Researcher: The target is ribulose-phosphate 3-epimerase from a Chloroflexota bacterium: MRAPQISASLLNADFARLGEEVRRAVEGGVDSVHVDVMDGHFVKNITIGPVVVGAIREHAGVPLHSHLMISEPLRFASAFAEAGSDLIVFHVEADDEPDAVIQAIRAAGRSPGMALNPETSADAVLPFLERIDLLLVMTVHPGWGGQPFMHEVLPKLTALADEIERRGLSLPIGVDGGVNLETIGPAYAAGSDVLVTGSALYRQSDDLRPAVDAFRAAALAGVA

The starting design is a 63-residue minibinder: MEYDEEIEEFLKKLRKNFPDDEELILVYEAYLRRRARRAPNEEKGKKFLKNLTIEDFLEFFKR

Predicted starting complex, target first:
Amino acid sequence: MRAPQISASLLNADFARLGEEVRRAVEGGVDSVHVDVMDGHFVKNITIGPVVVGAIREHAGVPLHSHLMISEPLRFASAFAEAGSDLIVFHVEADDEPDAVIQAIRAAGRSPGMALNPETSADAVLPFLERIDLLLVMTVHPGWGGQPFMHEVLPKLTALADEIERRGLSLPIGVDGGVNLETIGPAYAAGSDVLVTGSALYRQSDDLRPAVDAFRAAALAGVA
Amino acid sequence: MEYDEEIEEFLKKLRKNFPDDEELILVYEAYLRRRARRAPNEEKGKKFLKNLTIEDFLEFFKR
């Protein structure tokens, strides 16, 4: 039903040239740019904050998705919105009440998304499906790039997709972690709509169009 | 309604082989219906469903 959307994660891009990396991805035809934000508390790594989102905003002619792997998303939601994030994804496992975070993001004029970790039950997100604009199903434990895709998450993704359909919702599902030419097809077949890609995408030459086209084709091949 | 005949045929096989796993079988039914609907056309969707094996079910759940 939905065509696969490719979202380019910047985690494995050249951070010394992020504006150029964003432009490469956009010119390559990605549907969105995915910014991974880590605070050293929710995950044992630190990456970037709103100042970096602000710096790359003008280079992205597509939506910016800020993935907040942080313990206190409520504290920072408005800062990411002001910096230019279009979609602000927070984790259901974070310390803040989800409805408060959702309300803060919408009050800032942006779209809320919700993520869940591989070990987190689908039940944890069921109360919020009507109030968010993307459900992000992690297919690795967050914190580092280059981890292998966890196929055992796919039944949970399918169950969530089925529940969304039973409720008559238009909520897209994304996957993030270990998405490559071999795993994108199974992920799309299981019910994902937004496929976050990282290191596998950026190994290409200056022109990313062939790589983005290959990822789109590989997703569709999973249901051929 | 779409693909009901093909899907129900395989679900009967699953229920015979895994009589205590109805919850998993229902998740797999959702997968089969979505996977078949996402196929390029109806012929390809039906071909996928006709080629299903018990091993495919087990692999989906890593069992």

Where do they meet?

Modeller: The binder's second and fourth helices lie against a mostly helical patch of the target. It includes nonpolar P155, A189, A190 and V223, acidic D162, E165 and D193, and exposed backbone. Every structure here is modelled, and every effect on binding is calculated rather than measured.

Researcher: What does Y31->M do in the binder's second helix?

Modeller: It brings a large predicted loss. Y31 rests on the target's A189 and A190, and with methionine the model cannot place the binder reliably. The flexible chain may replace the ring poorly in this setting.

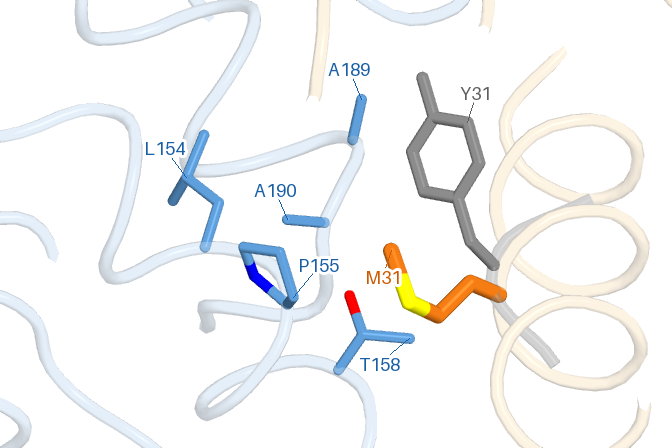
Y31->M overlaid on the earlier pose near target A189 and A190, with the old side chain gray, the new one orange and target residues blue. The close-ups each come from a single predicted structure, whose polar contacts are dashed; the discussion ignores those that don't recur across predictions.

Researcher: And R63->I, at the binder's tail?

Modeller: That is favored by the calculation and becomes the running best. Neither side chain touches the target consistently, so contacts don't explain the gain.

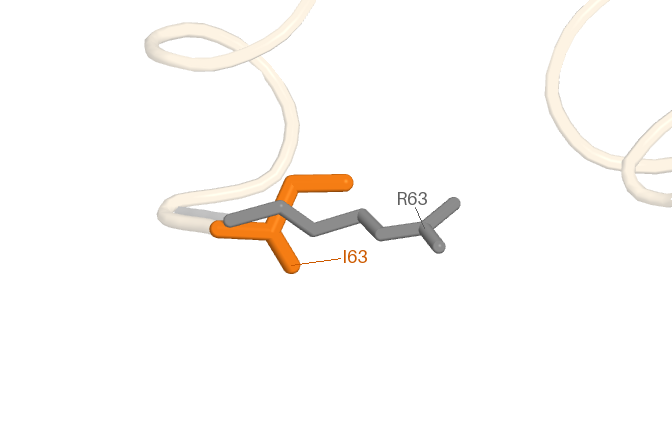
R63->I, with no target residue near enough to draw.

Researcher: What about V27->W with R34->Y, both in the second helix?

Modeller: The pair is predicted to be very damaging, and no dependable pose emerges. V27 sits against target P155, while R34 forms a salt bridge with E165 and hydrogen-bonds to the A161 backbone. Tryptophan may crowd the proline, and tyrosine lacks the charge, but the effects can't be separated.

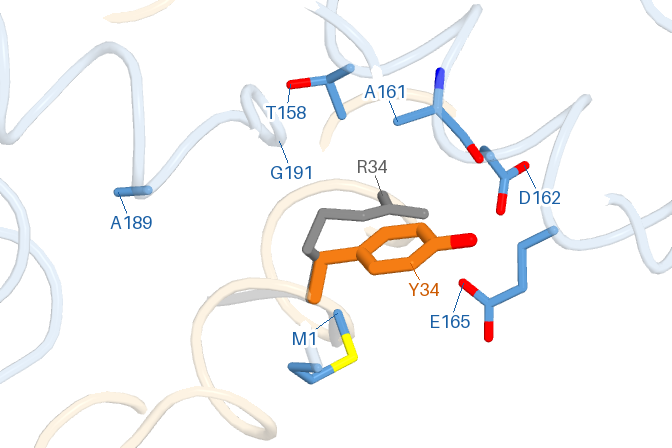
R34->Y overlaid on the earlier pose near target A161, D162 and E165.

Researcher: How does R34->F fare alone?

Modeller: It underperforms badly in silico, with its placement uncertain. Phenylalanine can neither pair with target E165 nor donate a side-chain hydrogen bond to A161, which suggests this spot needs arginine's polar tip.

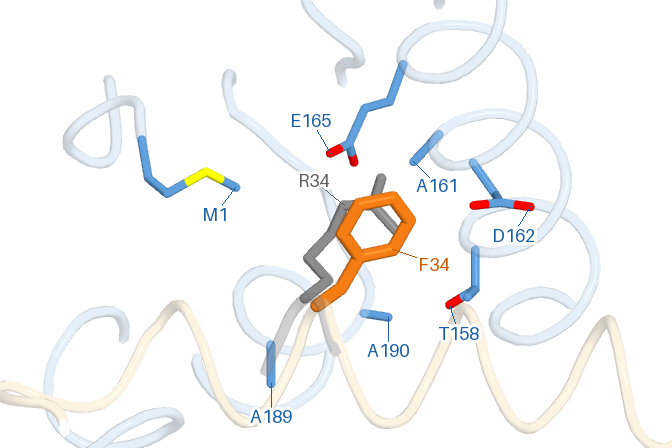
R34->F overlaid on the earlier pose near target A161, D162 and E165.

Researcher: Suppose the binder takes R37->L and A39->L.

Modeller: That is expected to hurt greatly, and the model finds no convincing complex. R37, in the second helix, also pairs with target E165, and A39, in the following loop, only grazes V223. Either the lost charge or the added bulk could be responsible.

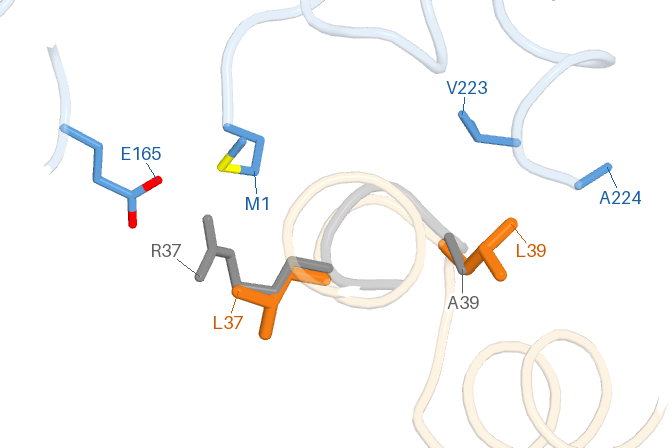
R37->L and A39->L overlaid on the earlier pose near target E165, V223 and A224.

Researcher: What happens with Y31->L and R35->G?

Modeller: The variant is disfavored by the calculation, and the binder shifts. L31 meets target L154 instead of A189 and A190. R35 lies against A189 and V223 and hydrogen-bonds to the backbone of G222, V223 and A224, whereas glycine makes only a backbone hydrogen bond with A189.

Binder R34 gains T158, D162 and A190 but loses its bond to A161, while A30 leaves D162 and P40 leaves A224. Losing R35's reach is a plausible cost, as is glycine's tendency to loosen helices, though neither swap is isolated.

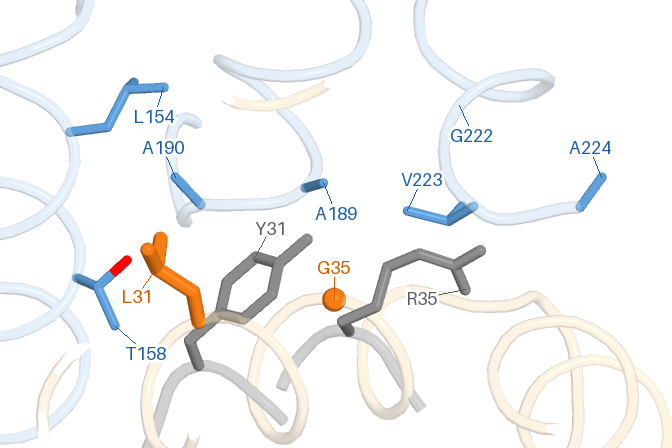
R35->G and Y31->L near target L154, A189, G222 and V223.

Researcher: And F60->V, in the binder's fourth helix?

Modeller: A large loss is predicted. F60 lies against target P155, and the valine variant has no trustworthy pose. Valine is also nonpolar, so its shorter reach or poorer fit in a helix may be the problem.

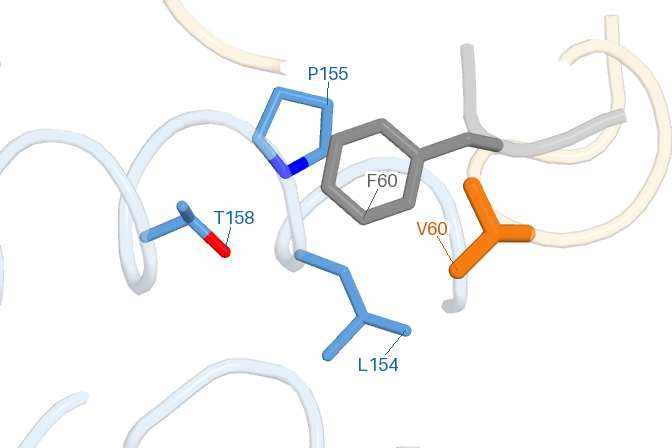
F60->V near target L154, P155 and T158.

Researcher: What does R38->E do, late in the second helix?

Modeller: It is strongly disfavored by the calculation, leaving the pose unresolved. R38 touches target M1, Y188, G191 and V223, hydrogen-bonds to the Y188 and S192 backbone, and forms a salt bridge with D193. Glutamate would bring negative charge toward an acid and backbone oxygens, which probably repel it.

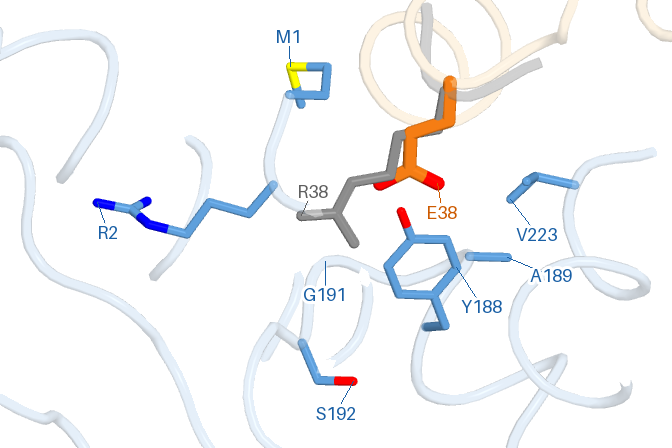
R38->E overlaid on the earlier pose near target Y188, G191 and S192.

Researcher: What about Y31->M together with K44->I?

Modeller: This variant outperforms the running best in silico and replaces it, keeping I63. M31 lies against target L154, P155 and T158 rather than the alanines. In the binder's third helix, K44 has no consistent partner, but I44 reaches A224. Binder R34 adds T158, A190 and a salt bridge with D162, while A30, P40 and F60 give up packing on D162, A224 and P155, respectively.

The new nonpolar contacts may support a rearranged interface. Y31->M alone is a large predicted loss in the starting design, so its effect may depend on I44, I63 or both, and neither swap can take sole credit.

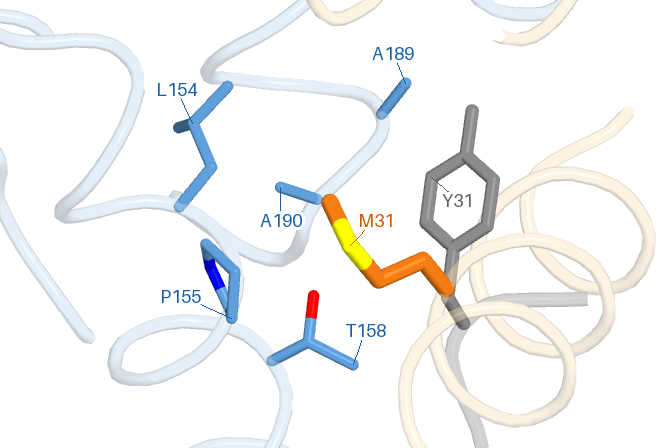
Y31->M near target L154, P155, T158, A189 and A190.

Researcher: How does A30->G compare, in the second helix?

Modeller: It is expected to hurt. Alanine and glycine both just brush target T158 and D162, so contacts offer no explanation. Glycine may make the helix less stable.

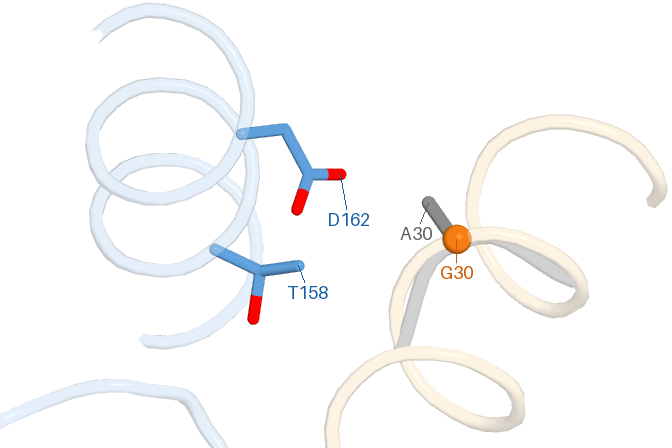
A30->G near target T158 and D162.

Researcher: And R34->Y with R38->W?

Modeller: Together they give a severe predicted loss and no credible pose. Binder R34 now pairs with target D162 and E165, and R38 with D193, and both hydrogen-bond to backbone. Aromatic rings offer packing surface but no positive charge, which probably matters here, though each swap's share is unknown.

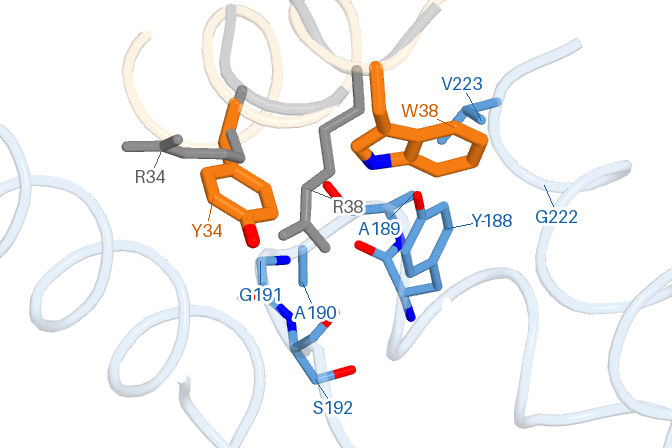
R34->Y and R38->W overlaid on the earlier pose near target Y188, G191 and S192.

Researcher: What does a polar swap, R34->N, do?

Modeller: It is predicted to be highly damaging. Asparagine still touches target T158 and hydrogen-bonds to the backbone of A189 and A190, but the salt bridges with D162 and E165 and the bond to A161 disappear. Binder F60 also loses G185, and I63 loses H151. Taken with the aromatic swaps, this suggests the position needs length and positive charge, beyond hydrogen bonding.

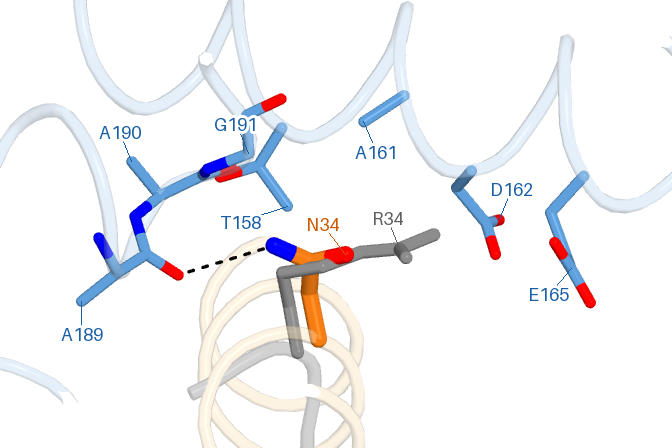
R34->N near target T158, D162, E165, A189 and A190.

Researcher: What about R38->V?

Modeller: It underperforms by a wide margin in silico, and the binder's position becomes uncertain. Valine is short and uncharged, so it presumably cannot replace arginine's links to target D193 and the Y188 and S192 backbone.

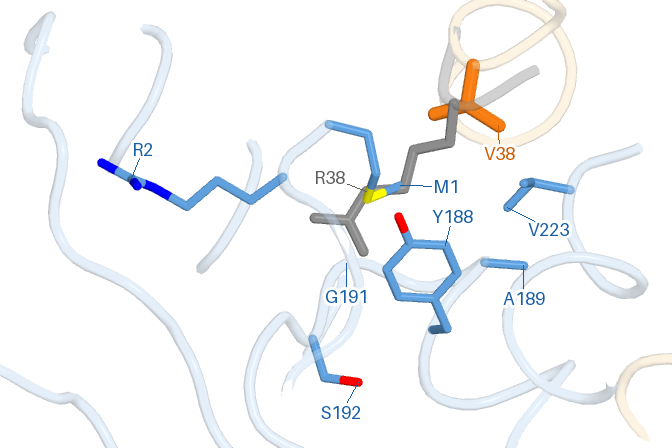
R38->V overlaid on the earlier pose near target Y188, G191 and S192.

Researcher: Suppose A39->Y comes with F60->V.

Modeller: The calculation heavily disfavors that pair and yields no reliable pose. Binder A39 only skims target V223, but F60 now covers G185, P186, A189 and G222, a surface of small residues that likely suits a broad ring. F60->V is already a large predicted loss in an earlier design, so tyrosine's own effect remains unclear.

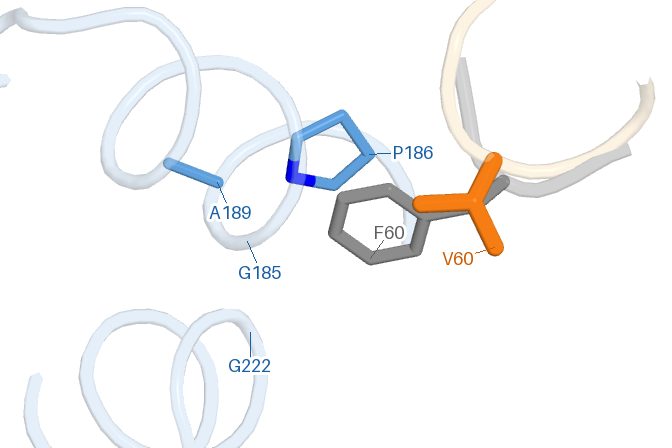
F60->V overlaid on the earlier pose near target G185, P186, A189 and G222.

Researcher: And R37->F with I63->R?

Modeller: They are expected to hurt substantially, with no well-defined complex. Phenylalanine removes binder R37's salt bridge with target E165. I63 now rests on H151, and restoring arginine undoes an earlier predicted gain. Both swaps may contribute.

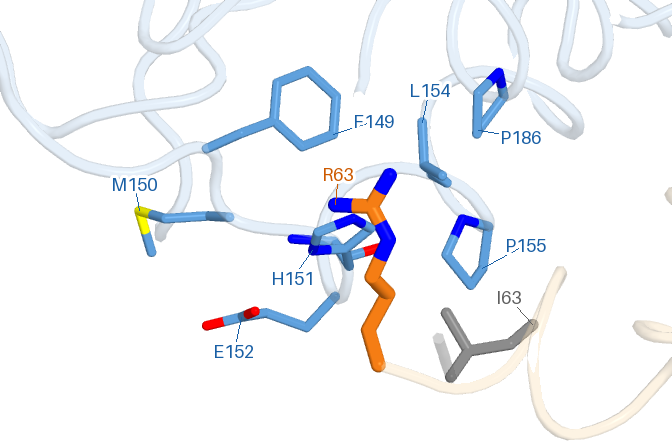
I63->R overlaid on the earlier pose near target H151, E152 and P155.

Researcher: What does R38->Y do?

Modeller: The predicted loss is large, and the pose cannot be trusted. Tyrosine has bulk and a hydroxyl, but cannot form a salt bridge with target D193. As with glutamate and valine, the likely gap is a long, positive side chain that also donates hydrogen bonds to backbone.

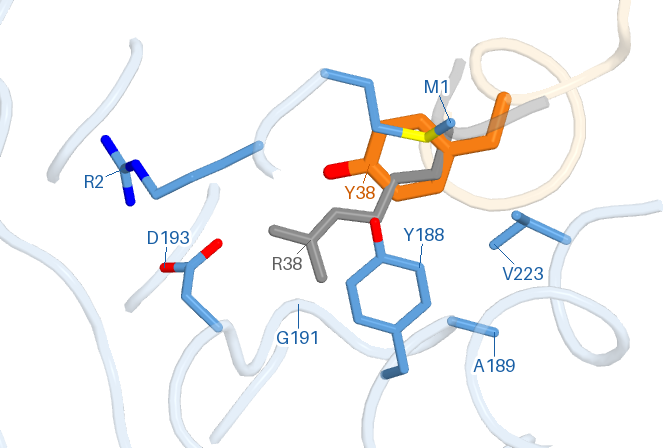
R38->Y overlaid on the earlier pose near target Y188, G191 and D193.

Researcher: Which design is best overall?

Modeller: The one carrying Y31->M, K44->I and R63->I. It far outperforms the start in silico, and its interface is modelled with confidence. Its sequence is: MEYDEEIEEFLKKLRKNFPDDEELILVYEAMLRRRARRAPNEEIGKKFLKNLTIEDFLEFFKI

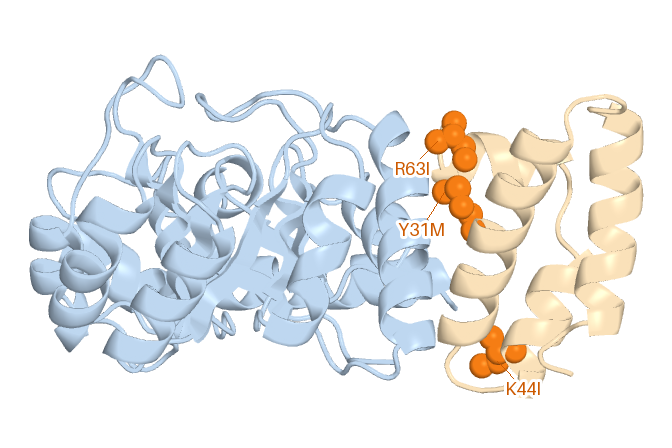
The final complex, with the target pale blue, the binder pale orange and the side chains changed from the start as orange spheres.

Researcher: So what does this target want from a binder?

Modeller: The predictions favor a helix presenting arginines to the target's acids and exposed backbone. The clearest cases are binder R34, facing D162, E165 and A161, and R38, facing D193, Y188 and S192. R35 against G222 and V223, and R37 against E165, also look worth keeping, though their evidence comes from paired swaps.

Around these, the predictions favor nonpolar packing: binder F60 and F61 over target P186 and A189, V27 and M31 at P155, I44 at A224 and I63 at H151. M31 is favored only in the company of those isoleucines, and F61's role is inferred from contacts alone. They argue against aromatic or short neutral residues at binder positions 34 and 38, an acid at 38, shrinking F60 to valine, and glycine in the second helix.